# Nanobody binding at a strand and helix of a GNAT acetyltransferase

This site asks a binder to satisfy backbone hydrogen bonds, nonpolar side chains and charges of both signs within a small area. It consists of a β-strand and a neighboring helix on a GNAT family acetyltransferase from Kocuria. All structures and outcomes here are computed, and none has been tested experimentally.

Target sequence: MADIAAEDREFLSDPAGRVVLGLDGTGEPAGFATVCDGPQRWELQFEPGLQPERELVKLYVLERLHGSGLGRQLLDEAVEGHDPVYLWIMAGNARAEAFYAKNGFERIGPAYQADGPWSGQETFRMRRS

Starting nanobody (VHH): DVQLVESGGGLVQPGGSLRLSCAASGFTINSYNMGWFRQAPGKEREFIGAIRANSNIIYYAVSEKGRFTISRDNSKNTLYLQMNSLRPEDTAVYYCAAGANSSLSVTDANNYDYWGQGTLVTVSS

Computed backbone of the complex, before any changes:
Amino acid sequence: MADIAAEDREFLSDPAGRVVLGLDGTGEPAGFATVCDGPQRWELQFEPGLQPERELVKLYVLERLHGSGLGRQLLDEAVEGHDPVYLWIMAGNARAEAFYAKNGFERIGPAYQADGPWSGQETFRMRRS
Amino acid sequence: DVQLVESGGGLVQPGGSLRLSCAASGFTINSYNMGWFRQAPGKEREFIGAIRANSNIIYYAVSEKGRFTISRDNSKNTLYLQMNSLRPEDTAVYYCAAGANSSLSVTDANNYDYWGQGTLVTVSS
């Protein structure tokens, strides 16, 4: 099983953070979601006026399980009726954007230029009320 | 009669591991939300993690940071909690719980209808 917690350093400073793990039919890890009470510190560098709100930090599903419904199950479990919830997504990730739109998310706010290895790409938020 | 019986608690050194079992009778555990909670002396009951009914989705409190693993064996009608890298602050009575309404939040102890008697875990040198 992957070490999900090791990748979420900012997440570790949020006592409201949660991890949801999905298994396949053989009991092996197949996807996960992580949530916190946002904003995380890095977001304030783009938008200093962000107010506290539930944030979906990661949602990952193994490629062989795309379209299986696991992504929606992980999303629903991670949110647990704690709408509103928002997330950040890279512009041009059409599959992810379509998935979130199908699940009631809408783009909010402006796009921002990503830094470092993602230079030349934009990121923006989506939100479900 | 619905019954939950925890076992596997005991004394363990810091850094050690324990596997707790929760044997269920009177119902099929796959049809219930199944959760683990713990309560240290003088503290409120704390959510550890849960598996939702008819699902392979496992929900964990982030404070466990991958040290704890929940699994369900439907053929033995038993829920497990594998605890690794144990610390003195993990000392508590550990409870297994079952909730009949599969649509309710799994993190709220009030949404669980049946509880075991608990098993004591002590982490001390």

Numbering is sequential along each chain and follows no antibody scheme. In the starting model, binder N56, I58 and Y60 form backbone hydrogen bonds with target L23, L21 and V19, respectively. Each variant is compared with the template, the best design up to that point.

## CDR2 and the edge of CDR3

R52G removes a CDR2 side chain that lies against target E77 and forms salt bridges with E77 and E80. The substitution is predicted to be tolerated, without clear gain, so the template stays. Glycine makes no lasting contact. Elsewhere, binder Y60 and F68 reach target R9 and binder I58 rests on L21, while Y59 loses target E80 and V62 loses F11. The new contacts may offset the losses.

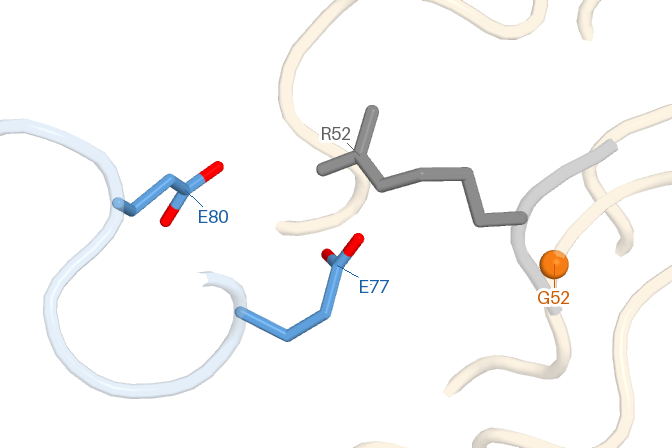
R52G is shown with the old side chain in gray, the new residue in orange, and target E77 and E80 in blue. Each close-up shows one of several predicted models, with close polar atoms joined by dashes; the text goes by what most predictions agree on, which may be fewer bonds.

I58E changes the CDR2 residue that pairs with the backbone of target L21 and leans on L23. Computed binding goes down. The variant has no reliable placement, possibly because a carboxylate is a poor neighbor for these leucines.

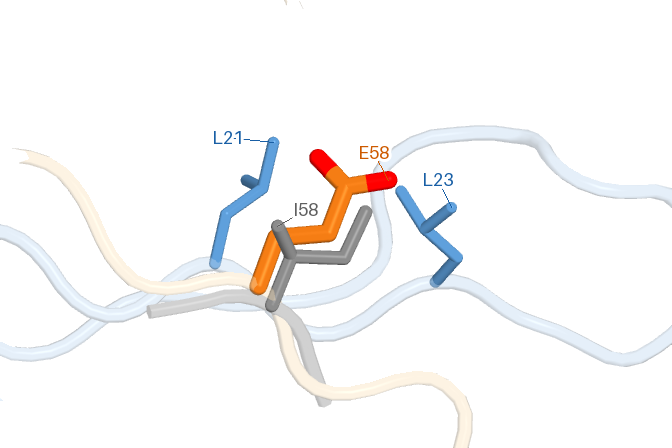
I58E is shown with target L21 and L23.

T107R puts a positive charge in CDR3, where threonine only grazes target E80. The predicted effect is negative. The binding geometry becomes uncertain, so contacts offer no explanation, but a nearby acid is evidently not enough to favor arginine.

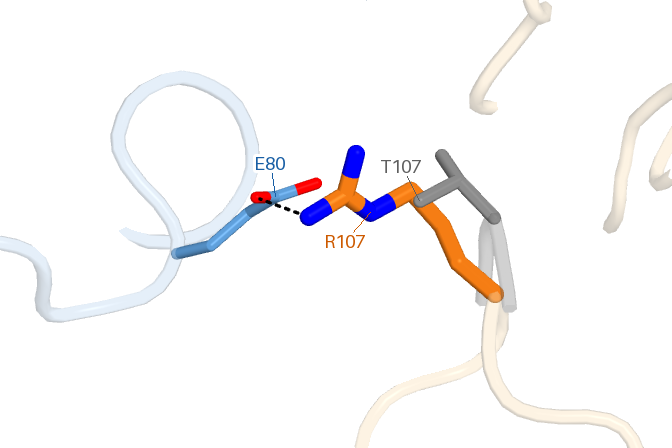
T107R is shown beside target E80.

I57L shifts the branch point of a CDR2 side chain resting on Q73 and E77 of the target helix. Computed binding is about unchanged, and the template is retained. Although the variant's placement is doubtful, similar size and hydrophobicity may account for the tolerance.

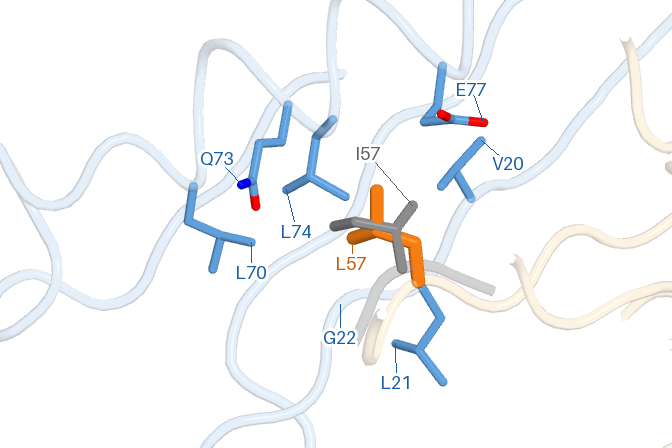
I57L is shown among target residues including V20, Q73, L74 and E77.

I57R introduces a long, charged side chain at the same contact with target Q73 and E77. This is expected to reduce affinity. No dependable complex emerges; the position plausibly prefers a nonpolar group despite the adjacent glutamate.

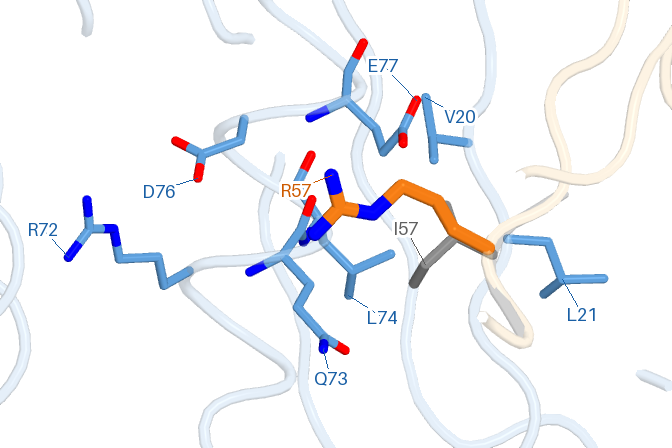
The I57R variant is laid onto the template's pose, with target residues including Q73, D76 and E77.

V106F enlarges a CDR3 residue that has only marginal contact with target E80. The modelled interface deteriorates. The nanobody cannot be placed with confidence, and a poor fit for the ring is only a guess.

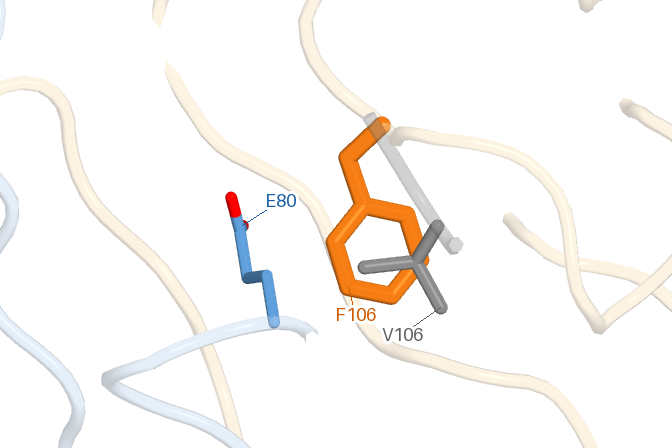
V106F is shown near target E80.

## Around the helix and target R18

Y59R replaces a CDR2 tyrosine lying against target V20, E77 and E80. Computed binding goes up sharply, and this variant becomes the template. Binder R59 forms a salt bridge with E80 and lies alongside target R18, while binder V62 loses F11. Exchanging the ring for a flexible partner to E80 apparently outweighs the nearness of another positive charge.

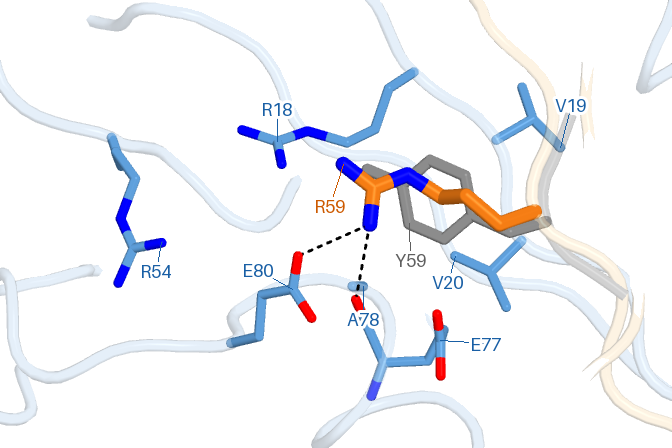
Y59R is shown with target residues including R18, V20, E77 and E80.

T107F, made on this template, swaps the threonine at the fringe of target E80 for an aromatic residue. It is predicted to be severely damaging. No trustworthy pose is available, but a large hydrophobic group may be ill suited to these charged surroundings.

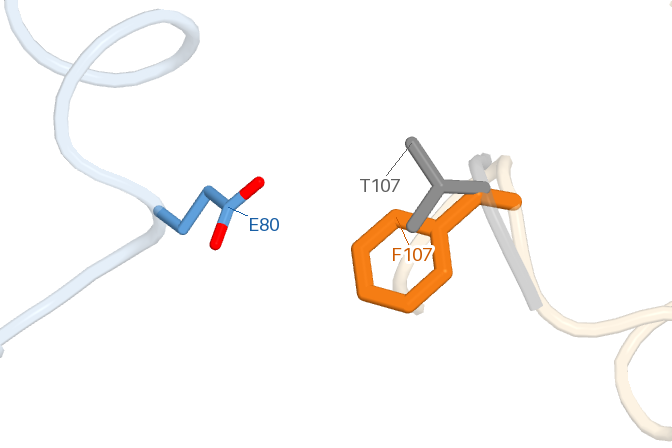
T107F is shown next to target E80.

I57T makes the side chain smaller and more polar where isoleucine now touches target Q73, L74 and E77. Computed binding falls steeply. Threonine contacts V20, Q73 and L74, and binder N56 gains a backbone hydrogen bond to Q73. Taken with leucine and arginine, this suggests that the position needs nonpolar bulk of about isoleucine's size.

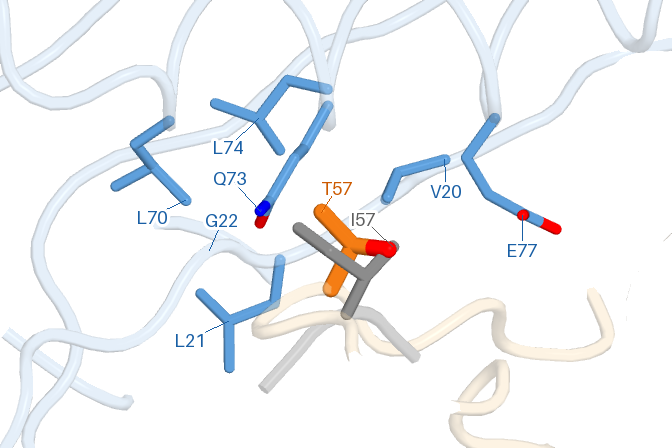
I57T is shown with nearby target residues including V20, Q73, L74 and E77.

R52G is now made alongside R59, in a template where binder R52 forms a salt bridge with target E77. The predicted effect is strongly negative. The complex is no longer well defined. Perhaps R52 matters more once Y59 is gone; in any case, tolerance in one background need not transfer to another.

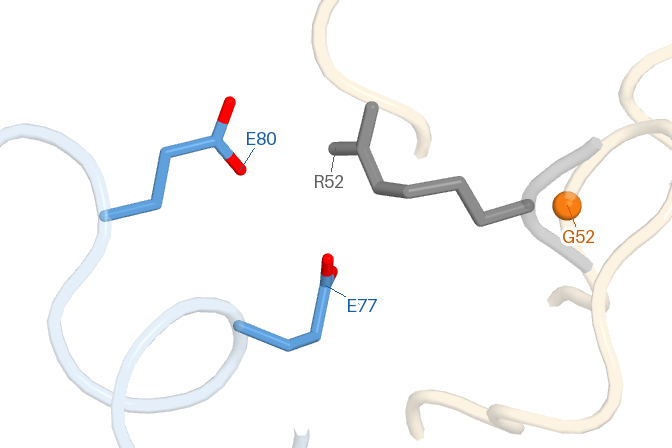
R52G is shown with target E77 and E80.

T107E places an acid where threonine lightly brushes target E80. The substitution is expected to enhance affinity and is carried forward, making the template Y59R+T107E. Binder E107 forms a salt bridge with target R18. Binder R59 also gains a salt bridge with E77, R52 settles against E77, and Y60 reaches target R9. The useful partner for this position thus seems to be R18, whose charge neither arginine nor phenylalanine can complement.

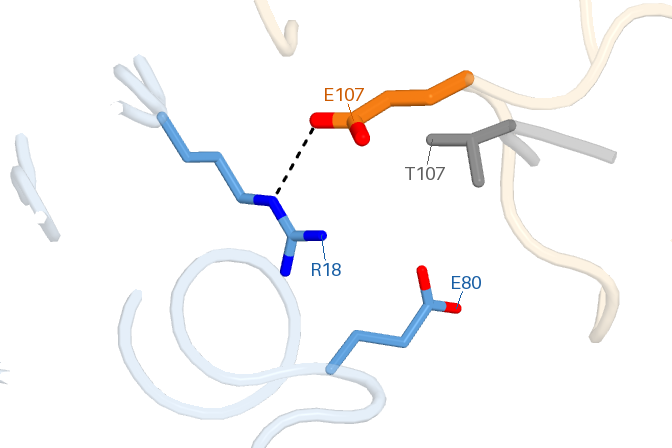
T107E is shown with target R18 and E80.

R59H shortens a side chain that lies against target R18 and E77, bridges to the charges of E77 and E80, and hydrogen bonds to the E77 backbone. The modelled interface improves, and H59 joins the template. Histidine rests on V20 and E77 and hydrogen bonds to E77. Binder V62 regains target F11 and adds a backbone hydrogen bond with G17, but leaves R18. Binder I57 loses L74, and F68 loses a backbone hydrogen bond to R9. A compact, largely neutral ring probably avoids repulsion from R18 while still engaging E77.

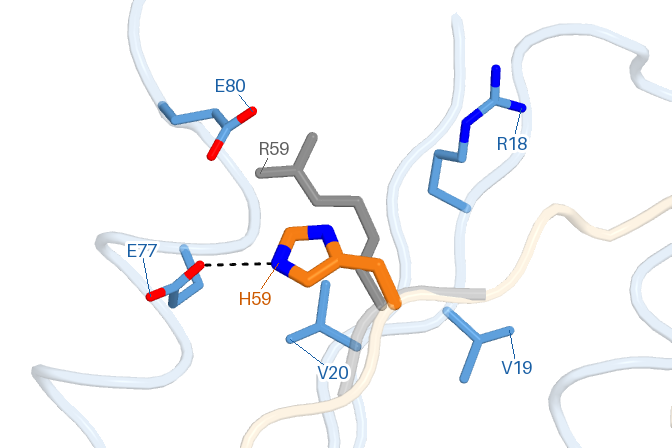
R59H is shown with target R18, V19, V20, E77 and E80.

## The CDR2 turn and the acidic patch

N56G strips the side chain from a CDR2 residue that touches target L23 and pairs with its backbone. Computed binding goes down. Both interactions disappear, leaving only a faint contact with L21. Glycine can make the same backbone bond in principle, so its flexibility may be loosening this end of the pairing.

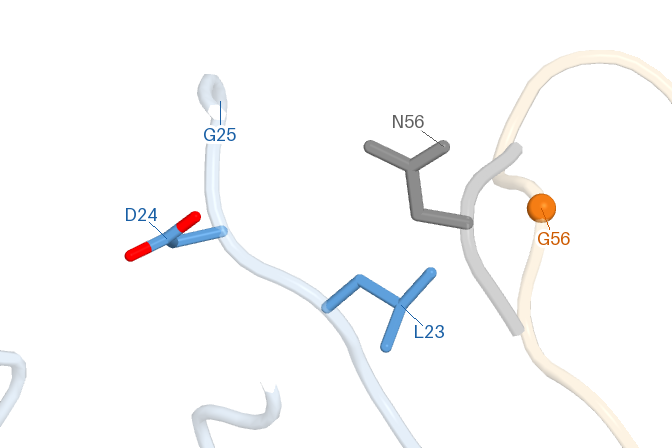
N56G is shown with target L23, D24 and G25.

H59Y restores the starting residue where histidine contacts target V20 and hydrogen bonds to E77. This is expected to reduce affinity greatly. Tyrosine touches R18, V20 and E77 and hydrogen bonds to both the side chain and backbone of E77, while binder V62 trades target F11 for R18. These contacts do not readily explain the drop, though the larger ring may disturb the fit near V62.

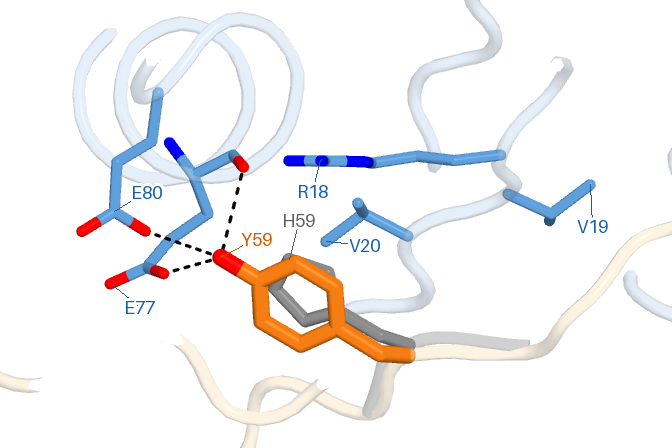
H59Y is shown among target R18, V19, V20, E77 and E80.

R52H replaces the arginine that now rests on target E77 and forms salt bridges with E77 and E80. The modelled interface deteriorates markedly. Histidine still touches E77 and hydrogen bonds to it, but the salt bridges vanish. Binder V62 loses F11 and its backbone bond with G17, while I57, I58 and V62 gain target L74, L21 and R18, respectively. This supports the inference that arginine's charge and reach matter in templates lacking Y59.

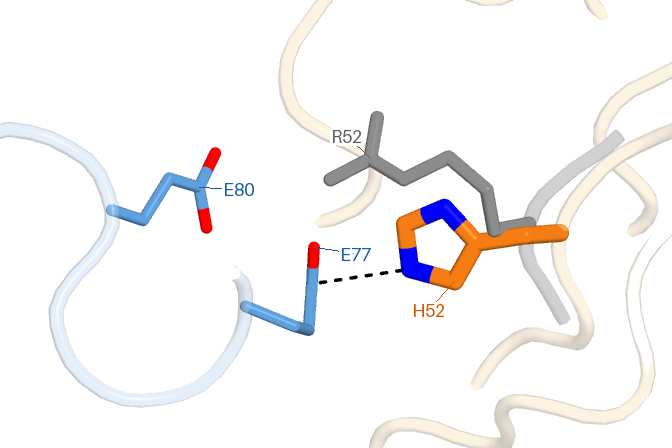
R52H is shown beside target E77 and E80.

S105F adds a ring in CDR3, where serine now only skims target E80. The predicted effect is negative. Phenylalanine does lie against E80, but covering a carboxylate without offering a polar partner may cost more than the contact returns.

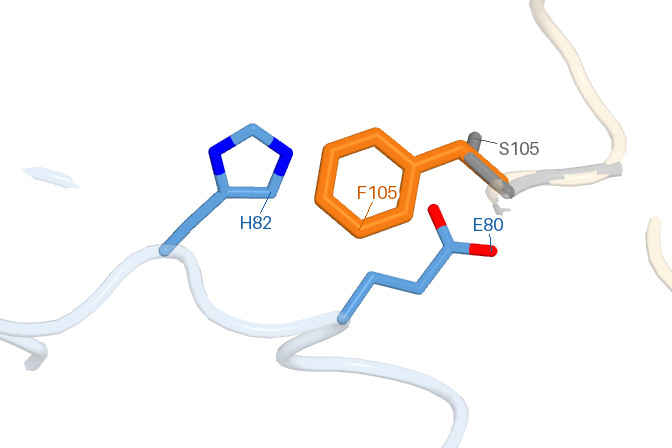
S105F is shown with target E80 and H82.

S55N lengthens a CDR2 residue in slight contact with target Q73. The substitution is predicted to be damaging. Asparagine gains a hydrogen bond to E77, so the contacts leave the outcome unexplained. It may compete with binder R52 and H59, which already engage that glutamate.

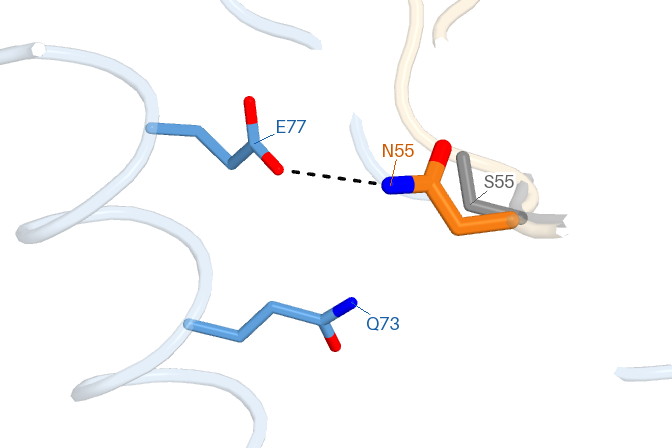
S55N is shown with target Q73 and E77.

## The interface as a whole

The best design is Y59H+T107E. Its computed binding is far above that of the starting nanobody, and its interface is predicted with confidence.

Final sequence: DVQLVESGGGLVQPGGSLRLSCAASGFTINSYNMGWFRQAPGKEREFIGAIRANSNIIHYAVSEKGRFTISRDNSKNTLYLQMNSLRPEDTAVYYCAAGANSSLSVEDANNYDYWGQGTLVTVSS

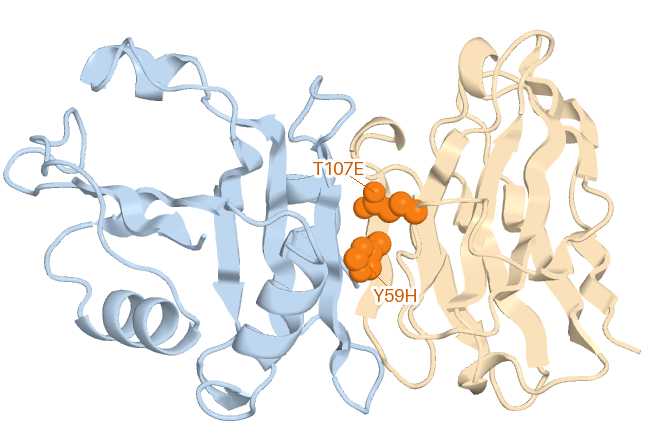
The final complex is shown with the target in pale blue, the binder in pale orange and the Y59H+T107E side chains as orange spheres.

The predictions favor a binder that pairs its backbone with the target, using N56, I58, Y60 and V62 against target L23, L21, V19 and G17. Beside that pairing, they favor a medium-sized aliphatic residue at binder position 57 and a compact hydrogen-bonding ring at 59, where histidine outperforms arginine and both far exceed tyrosine. Charges do best with specific partners: binder R52 with target E77 and E80, and binder E107 with target R18.

In the binder, the models argue against glycine at 56, asparagine at 55, arginine or threonine at 57, an acid at 58, phenylalanine at 105 to 107, and arginine at 107. They also disfavor giving up R52 once Y59 is replaced. An extra hydrogen bond or contact does not by itself raise predicted affinity at this site.